# Editing a nanobody against a VOC domain-containing protein

The target, a VOC domain-containing protein: MKILQTLSRLYVNDLTSALEFHEELLGSPAAMRFKIPQIGLELAQIENILLIAGSDEALKPFRSTQATFLVDSLDEFKAYLEEKGAEILRGPNKVPTGKNMTVKHPDGSIVEYVEHSNRPENKK

The starting nanobody, numbered sequentially rather than by an antibody scheme: QVQLQESGGGLVQAGGSLRLSCAASGSTYGILATGWYRQAPGKQRELLASILNTGYTRYADSVKDRFTISRDNAKNTVYLQINSLKPEDTAVYYCNSLVQIGFLKYKDYWGQGTQVTVSS

Predicted structure:
Amino acid sequence: MKILQTLSRLYVNDLTSALEFHEELLGSPAAMRFKIPQIGLELAQIENILLIAGSDEALKPFRSTQATFLVDSLDEFKAYLEEKGAEILRGPNKVPTGKNMTVKHPDGSIVEYVEHSNRPENKK
Amino acid sequence: QVQLQESGGGLVQAGGSLRLSCAASGSTYGILATGWYRQAPGKQRELLASILNTGYTRYADSVKDRFTISRDNAKNTVYLQINSLKPEDTAVYYCNSLVQIGFLKYKDYWGQGTQVTVSS
Repeated sequence: MKILQTLSRLYVNDLTSALEFHEELLGSPAAMRFKIPQIGLELAQIENILLIAGSDEALKPFRSTQATFLVDSLDEFKAYLEEKGAEILRGPNKVPTGKNMTVKHPDGSIVEYVEHSNRPENKK
Repeated sequence: QVQLQESGGGLVQAGGSLRLSCAASGSTYGILATGWYRQAPGKQRELLASILNTGYTRYADSVKDRFTISRDNAKNTVYLQINSLKPEDTAVYYCNSLVQIGFLKYKDYWGQGTQVTVSS
């Protein structure tokens, strides 16, 4: 049971200006950037930062989630987290290349957990 | 994978209304949102409305006072009510499902389209 990467979720109103600021701050270009018009969001990842951009209204359904943890085994984390009194808010959702869930920890923090089942490192 | 079939298009007089239907079949897991687009001849396809798996709805400013998106989960069907139709609403209307296929990876699935023609 291993956390492979932690991502800070930063919610902003304009992706272009946020990218310029964060790329300069971190000294690294964004690894990826794309638009999801159906949910009114644009996303970019820079190292361990996930920038999530949209209007305040578009962000509202997503803003409560504070971090994203990439993990080796979602099922092991689910069992552990439930034993510790965490609440599964959403999922597990199976997707073609893995699965994800959103968890409210006992301290009230909300984190998305993501497993990439088709990554060689993730399969051990 | 999800398969989408639109229906409910046709010829209608200006000021009229139609209800478009988008029936989903096949695998529906991973669907984040279902949306309606339209494409008039010589123009780019434009997003009109979407409904998220949570029930949250979004509308393009150009249509938010005339169009309403809704969902019937029992029928796996998403509807677009289009009211006060104008000749400029003439287009092929497409249903779209946005599917999350992995972390930060998404794929669009499209129906075949339904023609809406508004006569003056």

All structures and binding effects described here were computed, not measured.

## Trial 1: S50D + L104F

In predicted affinity, S50D + L104F came out behind the starting design, which remained the template, the best design so far. Binder S50 had hydrogen-bonded to the backbone of target Q38, and binder L104 had rested against target M32, F34 and L50. The variant could not be placed reliably; a partly buried charge or a crowded ring might explain the loss.

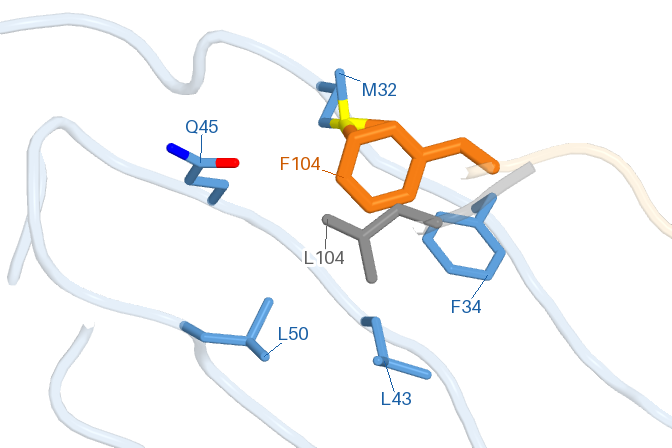
L104F near target M32, F34 and L50, with the old side chain gray, the new one orange and target residues blue. Throughout, dashed lines are the polar contacts of just the one model drawn; some don't hold up in repeat predictions, and the text doesn't count them.

## Trial 2: L32I + L98G

With L32I + L98G, the binder was expected to bind less avidly than the template. Binder L32 had made no lasting contact, whereas L98 had lain against target I36 and Q38. No dependable pose emerged, but glycine has no side chain to replace that packing, making L98G the likelier cause.

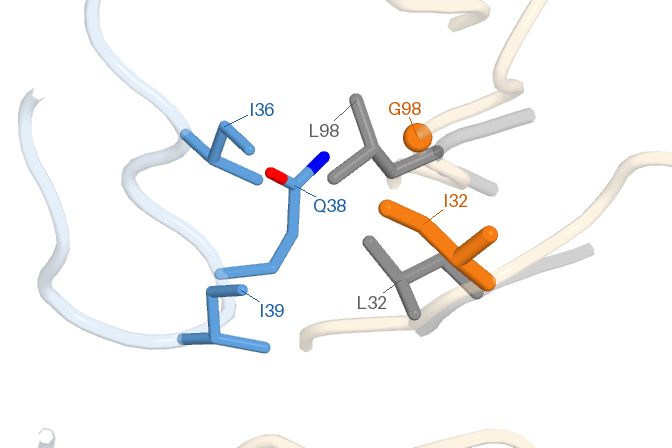
L32I + L98G with target I36, Q38 and I39.

## Trial 3: G102Q + F103G

G102Q + F103G weakened predicted binding. Binder G102 had only grazed target T97, but the F103 ring had reached target L7, T68, L70, V114 and H116. The new arrangement was uncertain, though removing the ring presumably left this largely nonpolar patch uncovered.

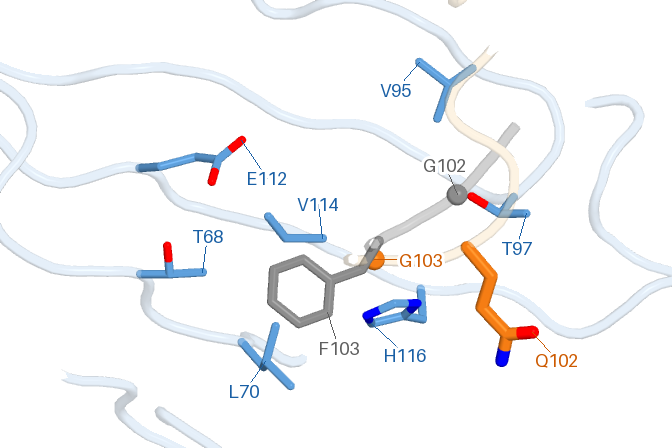
G102Q + F103G with target T68, L70, T97, V114 and H116.

## Trial 4: R58I + Q100F

The binder was modified through R58I + Q100F, and its computed affinity fell. Binder R58 had touched target I39, and binder Q100 target V95. Hydrophobic replacements might seem suited to such partners, yet they gave no settled pose. Long polar side chains can pack with their stems while their tips stay hydrated, an advantage perhaps lost here.

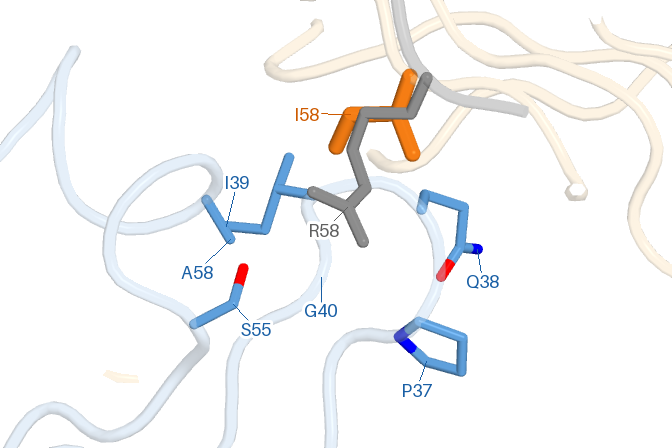
R58I near target Q38, I39 and G40.

## Trial 5: Y29L + F103D

The predicted effect of Y29L + F103D on binding was detrimental. Binder Y29 had leaned on target K94, while binder F103 had covered the patch around target L7 and V114. The new contacts were unresolved, but burying aspartate among nonpolar groups would probably be costly.

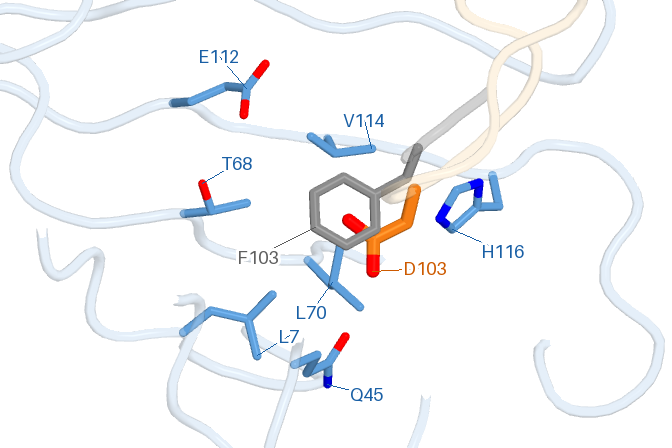
F103D near target L7, T68, L70 and V114.

## Trial 6: I101G + L104Y

Set against the template, I101G + L104Y came out behind in modelled affinity. Binder I101 had met target P96 and hydrogen-bonded through its backbone to target T97. The variant's placement was doubtful. Glycine may have loosened the CDR3 loop, or tyrosine may have been too bulky for leucine's place beside target M32 and L50.

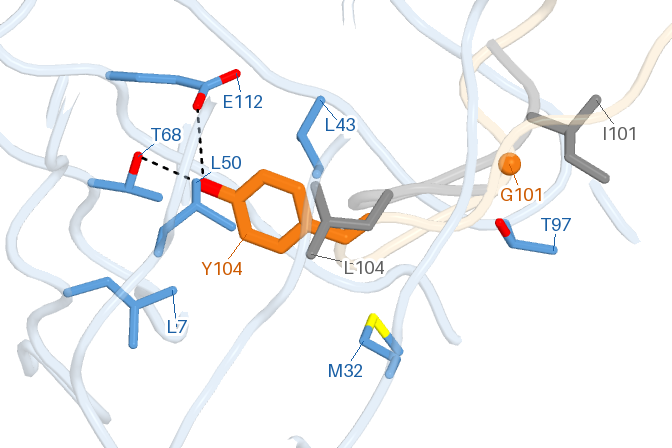
I101G + L104Y with target M32, L50 and T97.

## Trial 7: S50H + Q100R

With S50H + Q100R, the binder was predicted to bind far less avidly, and no convincing complex formed. Histidine may have crowded target Q38, where the small binder S50 had hydrogen-bonded. Arginine added length and positive charge where binder Q100 had met target V95, so either edit could have been responsible.

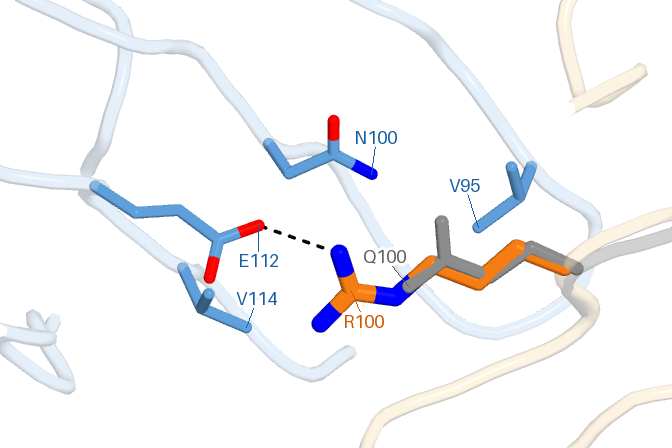
Q100R near target V95, N100 and E112.

## Trial 8: G30Y + L52F

G30Y + L52F greatly weakened computed binding. Binder G30 had skimmed target K94 and V95, and binder L52 had nestled against target I39 and F62. Both edits added bulky rings, so crowding was plausible, although there was no trustworthy pose to confirm it.

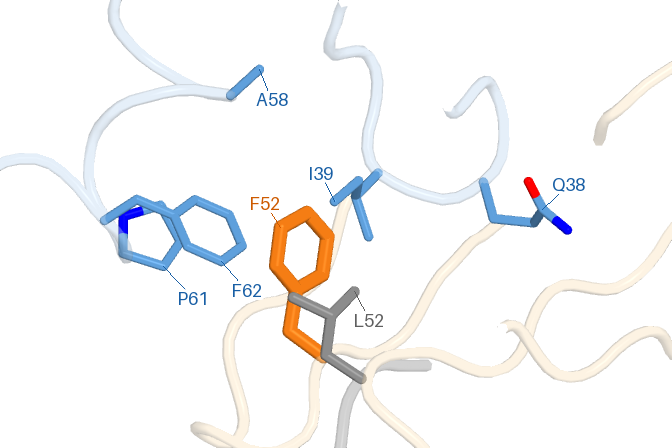
L52F near target I39, P61 and F62.

## Trial 9: F103T + L104M

After F103T + L104M, predicted affinity fell. These binder neighbors had covered the nonpolar surfaces around target L7 and V114 and around target M32 and F34, respectively. Their replacements could not be located with confidence. Threonine probably covered less than the ring had, and flexible methionine may have fitted less snugly than leucine.

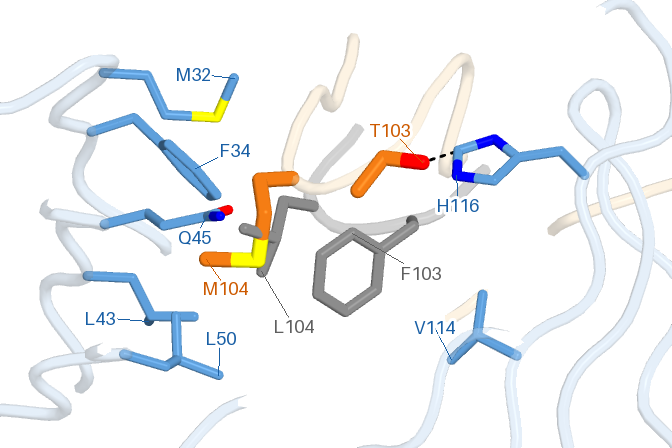
F103T + L104M with target M32, F34, L50 and V114.

## Trial 10: Q100E + I101R

The effect of Q100E + I101R on modelled binding was favorable, and this variant became the template. Binder E100 still met target V95. Binder R101 kept the packing against target P96 and gained a backbone-to-backbone hydrogen bond with target T97, while binder F103 lost target H116. Glutamate preserved glutamine's shape, and arginine's stem apparently stood in for isoleucine, but neither edit could be credited alone.

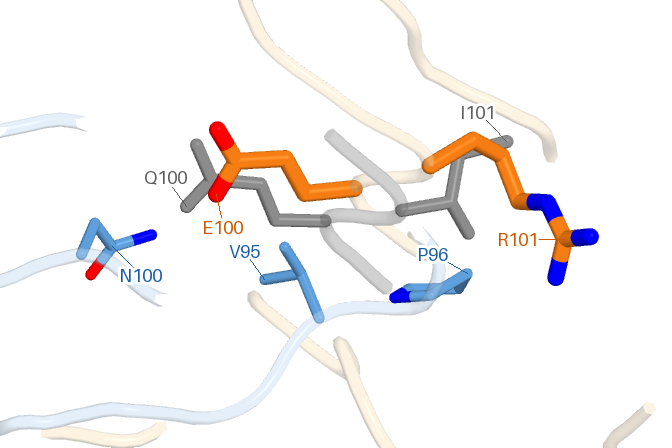
Q100E + I101R with target V95, P96 and N100.

## Trial 11: R58Q + L104Q

The predicted affinity of R58Q + L104Q came out far behind that of the new template. There, binder R58 had touched target I39 and A58 and formed a salt bridge with E57, while binder L104 had met target M32, F34, Q45 and L50. The variant's geometry was unclear, but glutamine could supply neither arginine's charge nor leucine's nonpolar tip.

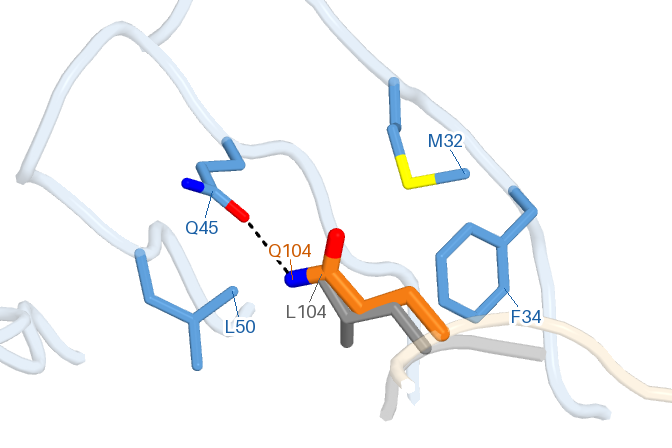
L104Q near target M32, F34, Q45 and L50.

## Trial 12: L98S + G102S

With L98S + G102S, the binder was expected to bind much less avidly. Binder S98 traded leucine's packing against target I36 and Q38 for a hydrogen bond to Q38, while binder S102 only brushed target T97 and H116. Other binder residues gained contacts with target I36 and Q38, but binder L47 and L104 lost target P37 and Q45, respectively. The gains apparently could not repay the lost packing.

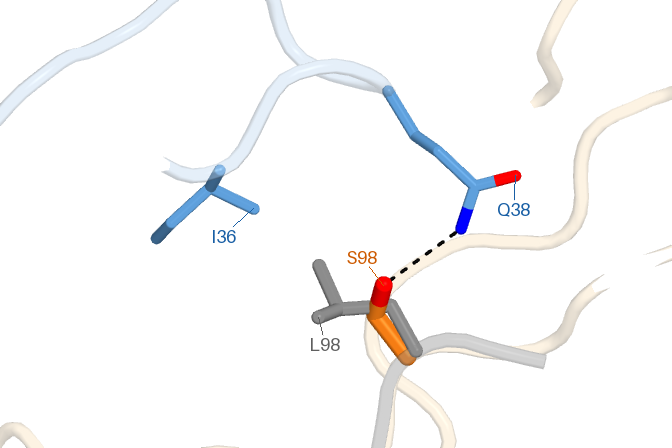
L98S near target I36 and Q38.

## Trial 13: T54W + F103I

T54W + F103I sharply weakened predicted binding and left the pose undetermined. Binder T54 had scarcely reached target R90, whereas binder F103 had lain across target L7, T68, L70 and V114. Isoleucine is also hydrophobic, so the ring's shape may have mattered, though the large tryptophan could have interfered too.

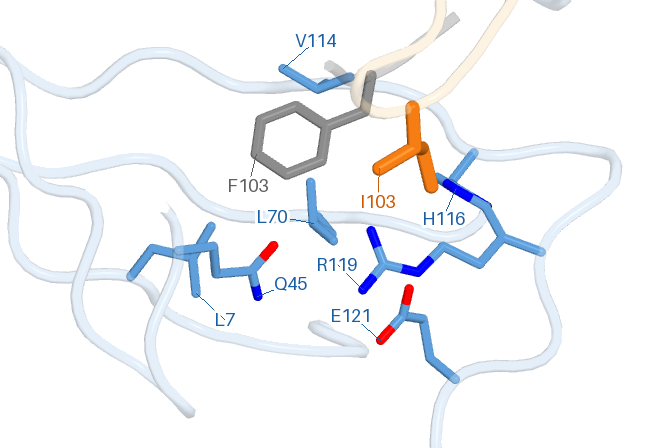
F103I laid onto the template's pose, near target L7, L70 and V114.

## Trial 14: G30N + Y106Q

When the binder was modified through G30N + Y106Q, its computed affinity rose, and both edits joined the template. Binder N30, like the glycine before it, hydrogen-bonded to the backbone of target K94. Binder Y106 had packed against target F34, I36 and L43, but glutamine merely grazed F34 and I36.

Elsewhere, binder L98 gained target I39 and binder F103 regained target H116, while binder Y29, Y37 and L104 lost contacts with target K94, Q38 and Q45, respectively. These mixed changes did not clearly explain the improvement.

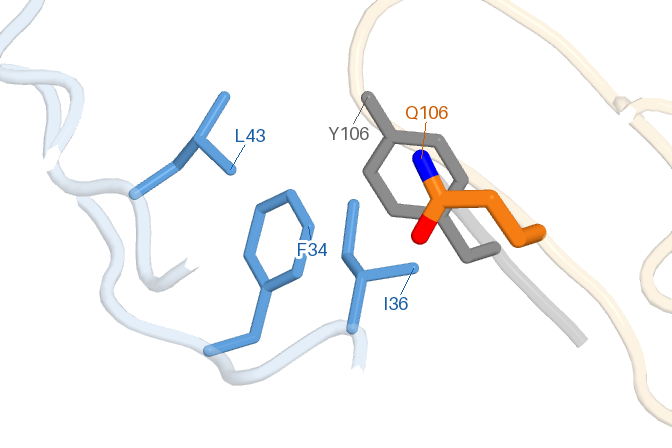
Y106Q near target F34, I36 and L43.

## Trial 15: R101V + L104V

The modelled effect of R101V + L104V on binding was strongly detrimental. Binder V101 kept the contacts with target P96 and T97. Binder V104 still touched target M32 and F34 but no longer L50, and binder L98 lost target I39. Valine was perhaps too short at 104, although losing arginine's charge may also have counted.

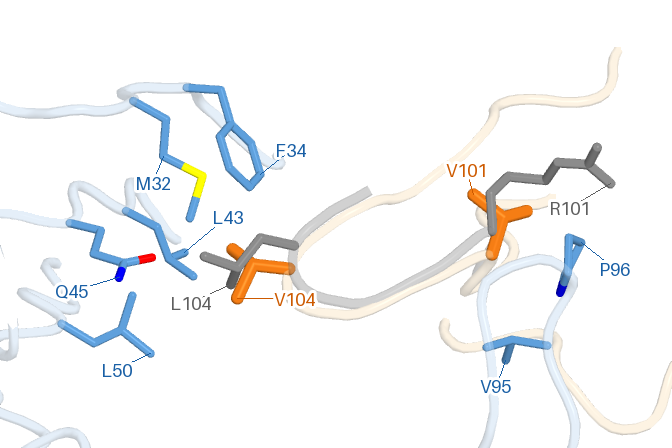
R101V + L104V with target M32, F34, L50 and P96.

## Trial 16: R101L + F103N

Against the template, R101L + F103N came out far behind in predicted affinity, with no well-defined pose. Leucine could in principle have replaced binder R101 against target P96. Small, polar asparagine seemed a poorer substitute for binder F103 against target L7, L70 and V114, but the two effects could not be separated.

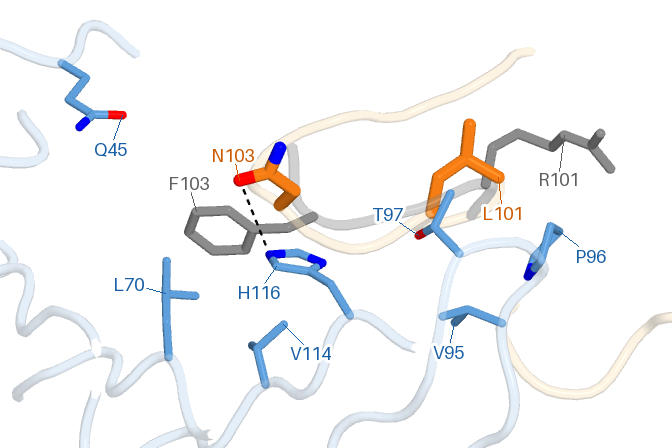
R101L + F103N with target L70, P96, T97 and V114.

## Trial 17: T28I + Y56H

With T28I + Y56H, the binder was predicted to bind more avidly, and both edits were kept. Binder T28 had had no steady partner, and I28 just reached target K94. Binder H56 retained tyrosine's packing against target P61 but not its hydrogen bond to the backbone of target E57.

Binder Y29 now lay along target K94, V95 and P96. This CDR1 packing may have outweighed the losses: binder N30's hydrogen bond to target K94, and binder L98's contacts with target I36 and I39.

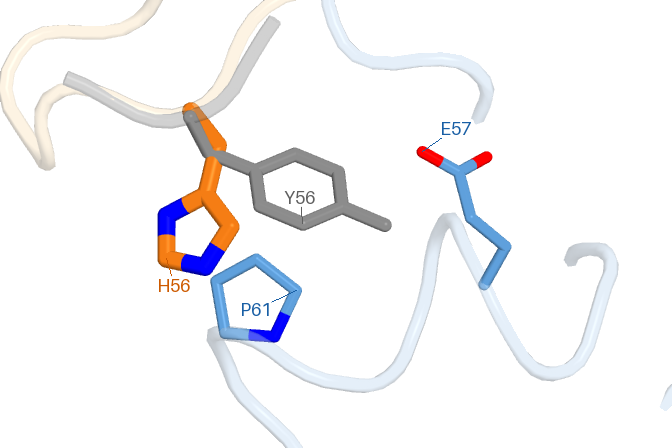
Y56H near target E57 and P61.

## T28I + G30N + Y56H + Q100E + I101R + Y106Q

The best design carried the edits of trials 10, 14 and 17. Its interface was modelled with confidence, and its predicted binding was far better than the starting design's.

Its sequence: QVQLQESGGGLVQAGGSLRLSCAASGSIYNILATGWYRQAPGKQRELLASILNTGHTRYADSVKDRFTISRDNAKNTVYLQINSLKPEDTAVYYCNSLVERGFLKQKDYWGQGTQVTVSS

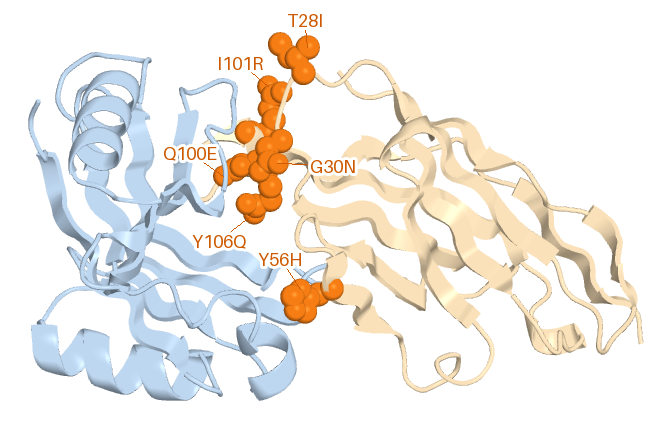
The final complex, with the target pale blue, the binder pale orange and side chains that differ from the start as orange spheres.

## What the predictions favored

The predictions favored an aromatic ring at binder 103, against target L7, T68 and V114, and leucine at binder 104, against target M32, F34 and L50. Every variant replacing either fared worse, although each carried a second edit.

Target Q38 was the polar anchor, hydrogen-bonded by binder Y37, S50, N96 and D108 and flanked by binder L98. Nearby, binder L47 and L52 supplied nonpolar packing against target P37, I39 and F62, with the long binder R58 beside target I39 and a ring at binder 56 on target P61. The target stretch from N93 to P96 suited binder Y29, N30, E100 and R101, with the glutamate also hydrogen-bonding to target N100. Binder 106 did not need a ring.

As far as paired edits could show, the predictions favored binders that avoided bulk or charge at 50, rings at 30 and 52, loss of arginine at 58, small residues at 98, phenylalanine or arginine at 100, and any departure from F103 and L104.